# Fitting a nanobody to RNA polymerase subunit epsilon

The target is DNA-directed RNA polymerase subunit epsilon from Gemella, or possibly one domain of it: MPVFKVFYQANNKEIPVRENTEVLYVEANNTPEVVKYVEDKNYNLEFVQELSEQYLKFEKESVNFKLEKING

The starting binder is a 114-residue nanobody: QVQLVESGGGLVQAGGSLRLSCAASGSIGSLAVEGWYRQAPGKQRELVAAIRSSGHTFYADSVKGRFTLSRDNAKNTVYLQMNSLKPEDTAVYYCNVNYVGNYWGQGTQVTVSS

Predicted starting complex, target first:
Amino acid sequence: MPVFKVFYQANNKEIPVRENTEVLYVEANNTPEVVKYVEDKNYNLEFVQELSEQYLKFEKESVNFKLEKING
Amino acid sequence: QVQLVESGGGLVQAGGSLRLSCAASGSIGSLAVEGWYRQAPGKQRELVAAIRSSGHTFYADSVKGRFTLSRDNAKNTVYLQMNSLKPEDTAVYYCNVNYVGNYWGQGTQVTVSS
């Protein structure tokens, strides 16, 4: 199942700043499912990309990688 | 918006070295991933090396131990030092920044002759 990297801002507050961009990783069948998941959380979606196997390996190794599941 | 200027490619004999540079202009957040991809004729573009602001790096198995990726924060520039070059390293090398999108340089040719 594909894994997607998502750039978003979590706050629904009135003052977004550039440094508030966050990243999450979600396993989903396709991009529309990812968009719905992010929008259902009331996040401000900035960019979504499907990760290749090599890139996913890098992301898993680099920091506290946490994979989110749709329908949670 | 991010603009990338690549330099350092060229022709080199097997066993030789080259240093690629990628200067970025514009704002790059701390979550950015910077790196190099390459594409040989008739092959898919592949990730060669990547680095985060934390200094954590990744290298493709085919270049591990021969290539070194580093960053000069003052110049907003990433360097790829390529040592012990082999003919199979021949490709167009592309600089990439992943931060709220993917930004690419125009590519620089590296040709390694035997």
């Amino acid at each position: 199942m594909p894994v997607f990297k998502v750039f978003y801002q979590a706050n629904n507050k009135e003052i977004p700043v550039r440094e508030n961009t966050e990243v999450l990783y979600v396993e989903a069948n396709n991009t529309p499912e990812v968009v719905k998941y992010v929008e259902d959380k009331n996040y401000n979606l900035e960019f979504v990309q499907e990760l290749s196997e090599q890139y996913l390996k890098f992301e898993k190794e680099s920091v506290n990688f946490k994979l989110e599941k749709i329908n949670g | 918006q991010v603009q990338l200027v690549e330099s350092g490619g060229g022709l080199v004999q097997a066993g030789g070295s080259l240093r690629l540079s990628c200067a970025a202009s514009g704002s790059i957040g701390s979550l950015a991933v910077e790196g190099w991809y390459r594409q040989a004729p008739g092959k898919q573009r592949e990730l060669v090396a990547a680095i985060r602001s934390s200094g954590h790096t990744f290298y493709a198995d085919s270049v591990k131990g021969r290539f070194t990726l580093s960053r000069d924060n003052a110049k907003n520039t990433v360097y790829l030092q390529m040592n012990s070059l082999k003919p199979e390293d021949t490709a167009v090398y592309y600089c990439n920044v992943n931060y709220v999108g993917n930004y690419w340089g125009q590519g620089t040719q590296v040709t390694v002759s035997s």

The site has a helical side, where target Y55 and F58 meet binder V33 and its neighbours, and target E59 forms a salt bridge with binder R52. On the strand side, target K5, F7, E46 and Q49 face the nanobody's CDR3 loop. Numbering is sequential along each chain and follows no antibody scheme. All structures and outcomes here are predictions, with no binding measurements behind them.

Each variant is built on and compared with the baseline, the best design so far.

## CDR3 and the central aromatic patch

What happens with L31Y in CDR1 and N98F in CDR3? The pair is predicted to be strongly deleterious. In the baseline, L31 rests on target T21 and E22, while N98 hydrogen-bonds to target K5, Q49 and Y55. Both replacements add bulky rings, but the variant has no reliable pose to show which is responsible.

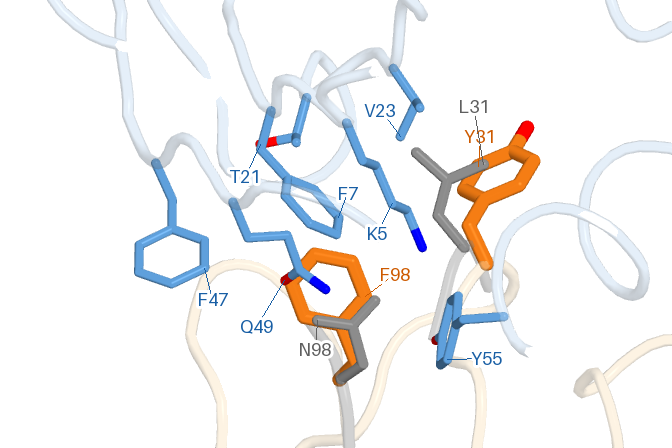
N98F and L31Y are overlaid on the baseline pose near target K5, T21 and Y55, with old side chains gray, new ones orange and target residues blue. Here and below, any dashes link polar atoms that lie close in one sampled model; the description keeps to bonds found in a majority of the models.

How do V33T in CDR1 and N98E fare? They are predicted to be strongly deleterious, and the binder cannot be placed with confidence. V33 normally packs against target Y55 and F58, so a hydroxyl here and a charge at 98 may be costly to bury among aromatic rings.

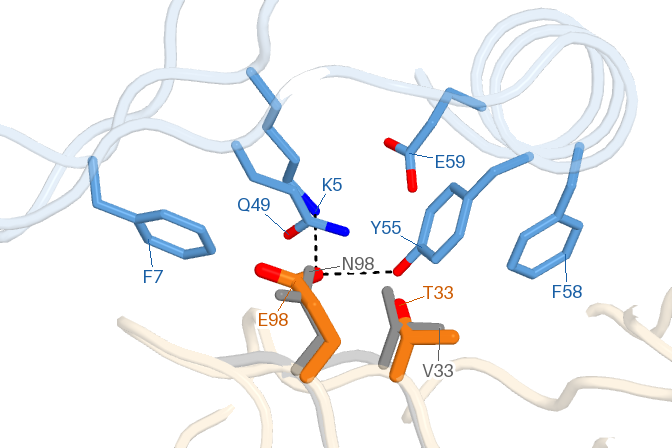
N98E and V33T are shown with target K5, Q49, Y55 and F58.

What if N98F comes with A50L in CDR2? This combination is predicted to be beneficial and becomes the baseline. A50 touches only target F58, whereas L50 also reaches target Y55. F98 trades asparagine's hydrogen bonds for packing against target K5, F7, F47, Q49 and Y55. Fuller hydrophobic contact plausibly explains the gain, though neither mutation is isolated. The earlier setback with N98F may reflect either L31Y or the absence of L50.

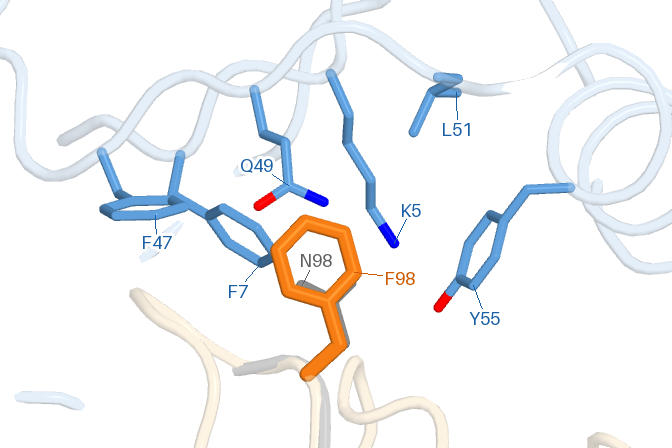
N98F is shown among target K5, F7, F47, Q49 and Y55.

## CDR2 and the helical side

What comes of L50F with Y103L in CDR3? The prediction is strongly deleterious, with no dependable pose. Y103 has no steady target contact, while L50 fits against target Y55 and F58. A ring may be too large there, although an indirect effect of Y103L remains possible.

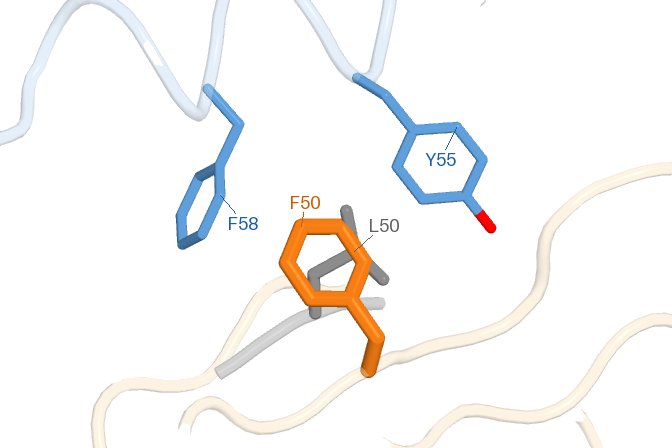
L50F is shown beside target Y55 and F58.

What about G29S in CDR1 with F58Y in CDR2? The pair is predicted to be beneficial, and both mutations join the baseline. Binder Y58 keeps the ring's packing on target Q54 and F58, and its hydroxyl adds a hydrogen bond to that glutamine. Position 29 makes no steady contact either way. Elsewhere, L31 gains target V23 and V100 loses target R18. The new bond is a likely contributor, but S29 could also matter.

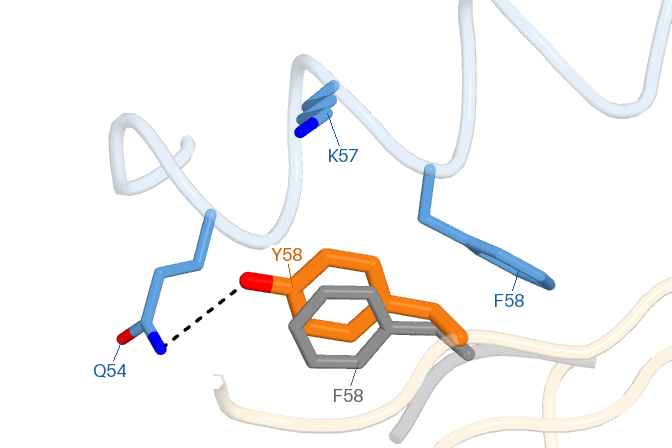
Binder F58Y is shown with target Q54, K57 and F58.

How does L31S behave alongside the reversal Y58F? Together they are predicted to be deleterious. Serine gives up leucine's packing on target T21 and V23 and only grazes target K5. Binder F58 loses both the bond and the packing with target Q54. Either loss could outweigh the new contacts between H56 and target F58 and E61.

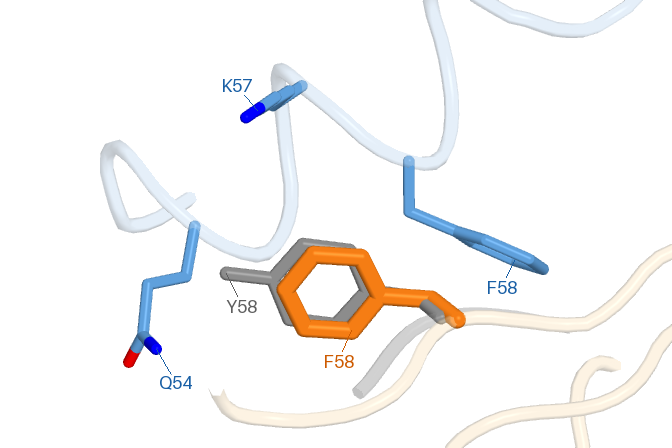
Binder Y58F is shown near target Q54, K57 and F58.

## The CDR3 tip and the helix contacts

What do V100A and G101P do in CDR3? Their predicted effect is deleterious. A100 keeps target F7 but exchanges target E46 for F47, against which P101 also settles, while F98 shifts from target F47 to L51. The smaller alanine or the rigid proline may alter how the loop sits.

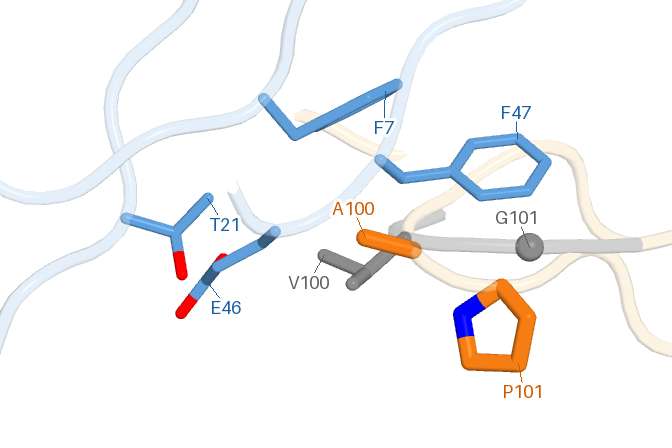
V100A and G101P are shown with target F7, E46 and F47.

How does L50S with V100L compare? It is predicted to be strongly deleterious, and no trustworthy pose emerges. A small, polar serine probably cannot replace leucine against target Y55 and F58. The longer side chain at 100 may also fit poorly beside target F7 and E46.

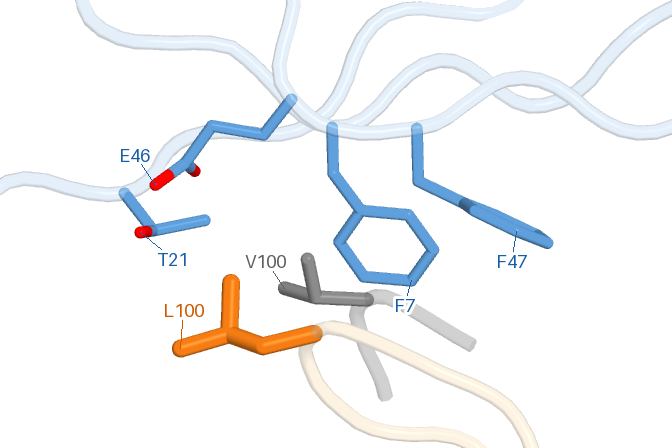
V100L is overlaid on the baseline pose near target F7, E46 and F47.

What follows from L50A and T57I, both in CDR2? The variant is predicted to be strongly deleterious. Alanine keeps target F58 but no longer reaches target Y55, and binder L47 and Y58 lose their packing on target Q54. Residue 57 only brushes target F58 in either form, so the shortening at 50 seems the likelier cause.

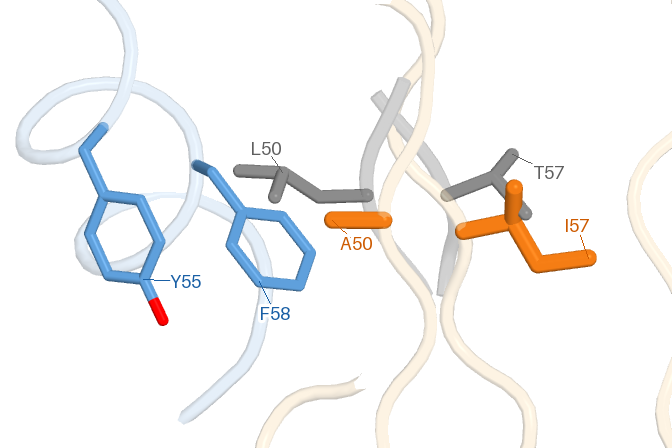
L50A and T57I are shown beside target Y55 and F58.

And L50I with H56K, also in CDR2? This pair, too, is predicted to be strongly deleterious. I50 retains target Y55 and F58, and position 56 trades packing on target S62 for a salt bridge with target E61. However, the pose shifts and R52 loses target S62 and V63. An attractive new charge pair evidently need not compensate for a changed fit.

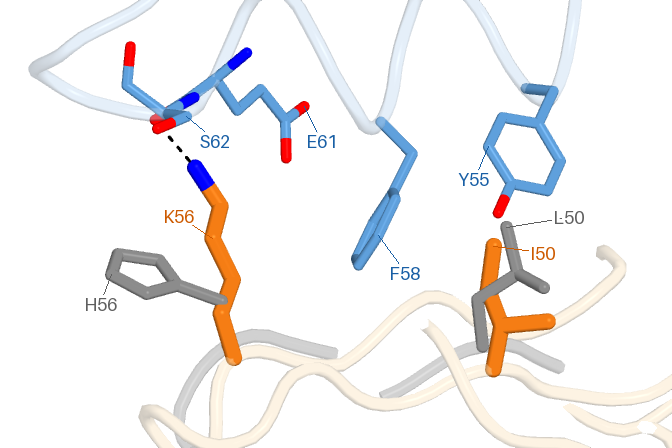
H56K and L50I are shown with target Y55, F58, E61 and S62.

## Where strands and helices meet

What is the effect of V33I with F98L? It is predicted to be strongly deleterious, leaving the binding geometry uncertain. In the baseline, V33 and F98 both lean on target Y55. The mutations preserve hydrophobic character, so the result suggests that shape matters: isoleucine adds bulk, while leucine lacks the broad, flat ring.

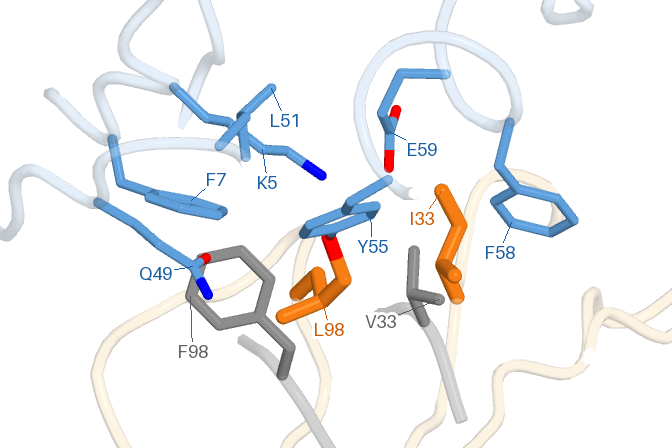
F98L and V33I are shown among target F7, Q49, Y55 and F58.

How do L50Y and the CDR3 mutation N102D turn out? They are predicted to be strongly deleterious and yield no convincing complex. Tyrosine may crowd target Y55 and F58, as suspected for phenylalanine. N102 hydrogen-bonds to target Q49, and aspartate would replace its donor group with a negative charge.

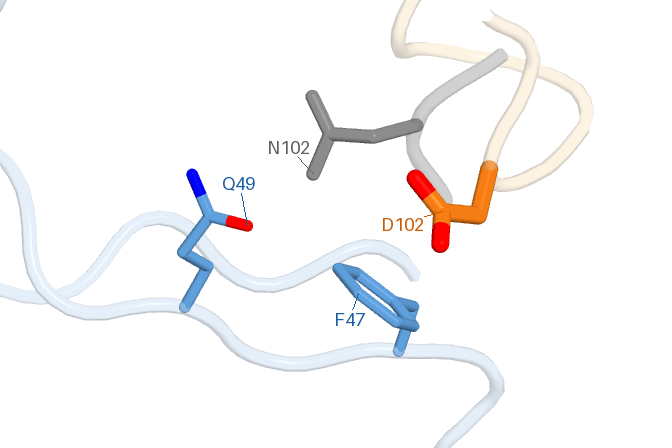
N102D is overlaid on the baseline pose beside target F47 and Q49.

What if Y58F accompanies V100Q? A deleterious effect is predicted. Q100 keeps target F7, adds target F47 and hydrogen-bonds to target E46. Against that, the bonds from binder 58 to target Q54 and from N102 to target Q49 disappear, along with some packing by F98 and Y99. Both variants carrying Y58F fall behind, which supports a role for the hydroxyl.

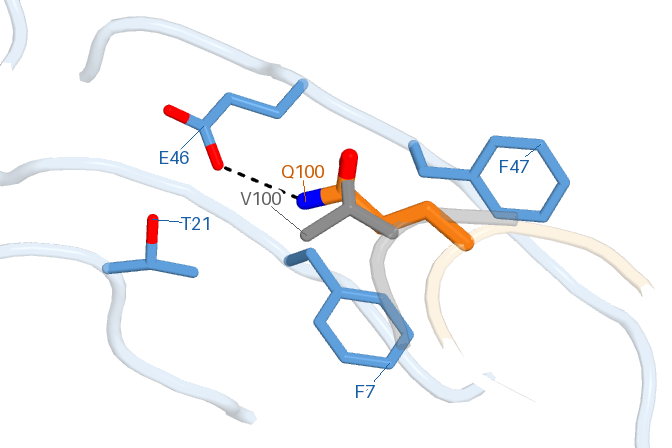
V100Q is shown with target F7, E46 and F47.

What if V100Q is paired with G101P instead? The prediction is strongly deleterious. Q100 again bonds to target E46, but P101 lacks even glycine's faint touch on target F47. F98 loses target K5, F7 and F47 while gaining target L51. Glutamine and proline together may reshape CDR3 and draw that ring off the strands.

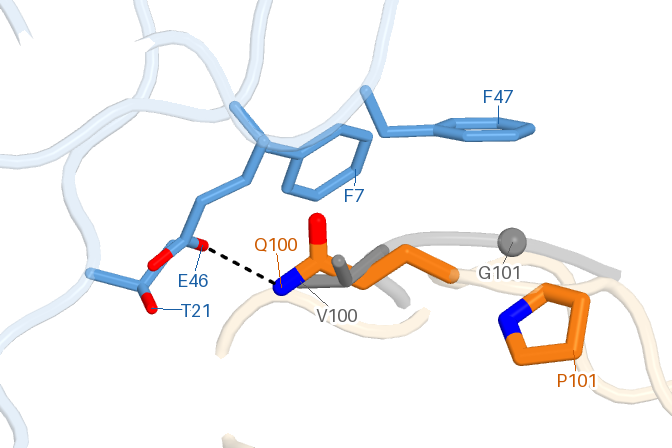
V100Q and G101P are shown near target F7, E46 and F47.

## The flanks of the interface

Where do T57M in CDR2 and Y99H in CDR3 lead? They are predicted to be strongly deleterious, without a credible pose. T57 hardly meets the target, whereas Y99 lies against target F7 and T21. The smaller, more polar histidine may cover that surface poorly, though methionine's part is unknown.

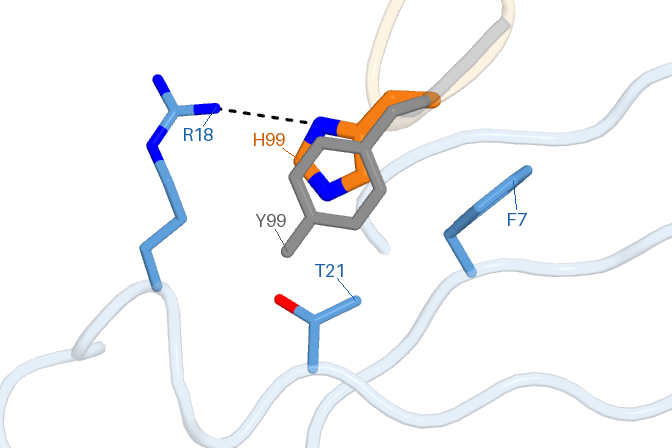
Y99H is shown with target F7, R18 and T21.

What about the neighbouring mutations H56Q and T57Y? These are predicted to be strongly deleterious, and the binder's placement is unresolved. In the baseline, H56 rests on target S62 and T57 skims target F58. Such light contacts do not explain so large an effect.

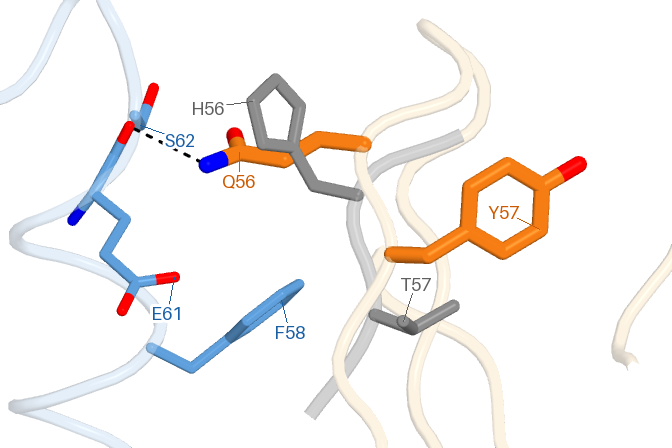
H56Q and T57Y are shown beside target F58, E61 and S62.

How does the design respond to F98L with Y99W? The change is predicted to be strongly deleterious. L98 keeps most of phenylalanine's partners but loses target K5. W99 retains target F7 and T21 and adds target R18, while L31 loses its hold on target T21. The contacts change only modestly, but both variants with F98L fare badly, hinting that the ring packs better.

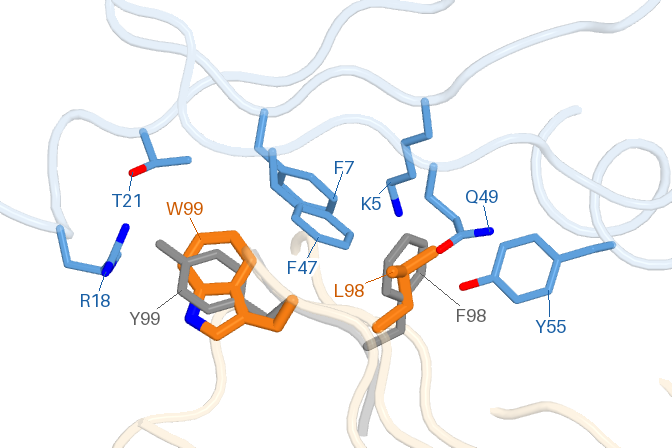
F98L and Y99W are shown among target K5, F7, R18, T21 and Y55.

What results from L31R with N102T? The pair is predicted to be strongly deleterious, with no reliable complex to inspect. Arginine puts a long, charged chain where leucine meets target T21 and V23, and threonine may be too short to bond with target Q49.

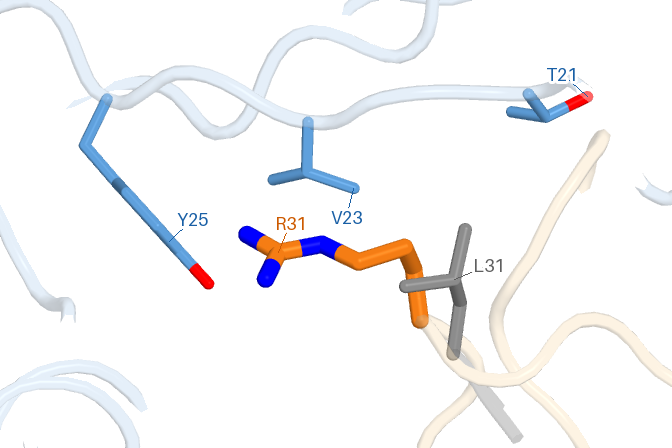
L31R is shown near target T21, V23 and Y25.

## The whole interface

The best design carries G29S, A50L, F58Y and N98F: QVQLVESGGGLVQAGGSLRLSCAASGSISSLAVEGWYRQAPGKQRELVALIRSSGHTYYADSVKGRFTLSRDNAKNTVYLQMNSLKPEDTAVYYCNVFYVGNYWGQGTQVTVSS

It is predicted to be far better than the starting nanobody, with moderate confidence in the modelled interface.

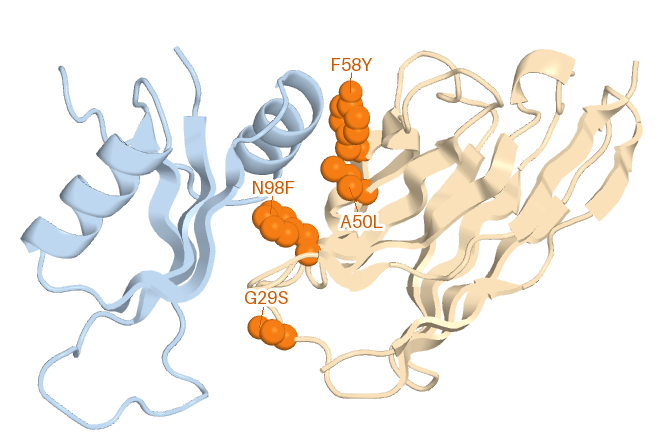
The final complex is shown with the target pale blue, the binder pale orange and the side chains that differ from the start as orange spheres.

Because the mutations come in pairs, preferences at single positions are inferences. The predictions favor closely fitted hydrophobic side chains over target Y55 and F58: valine at binder 33 and leucine at 50, with phenylalanine at 98 spanning from target Y55 to the strands. On the flank, they favor binder L31, Y99 and V100 covering the surface around target T21 and F7.

Around this core, the favored design has a tyrosine at binder 58 bonding to target Q54 and an asparagine at 102 bonding to target Q49. It also keeps the salt bridge from R52 to target E59, although no variant mutates that arginine.

The predictions disfavor variants with small, aromatic or beta-branched residues at binder 50, leucine or glutamate at 98, proline at 101, or polar or bulky replacements at 31. They also argue against gaining a peripheral hydrogen bond or salt bridge at the expense of established packing.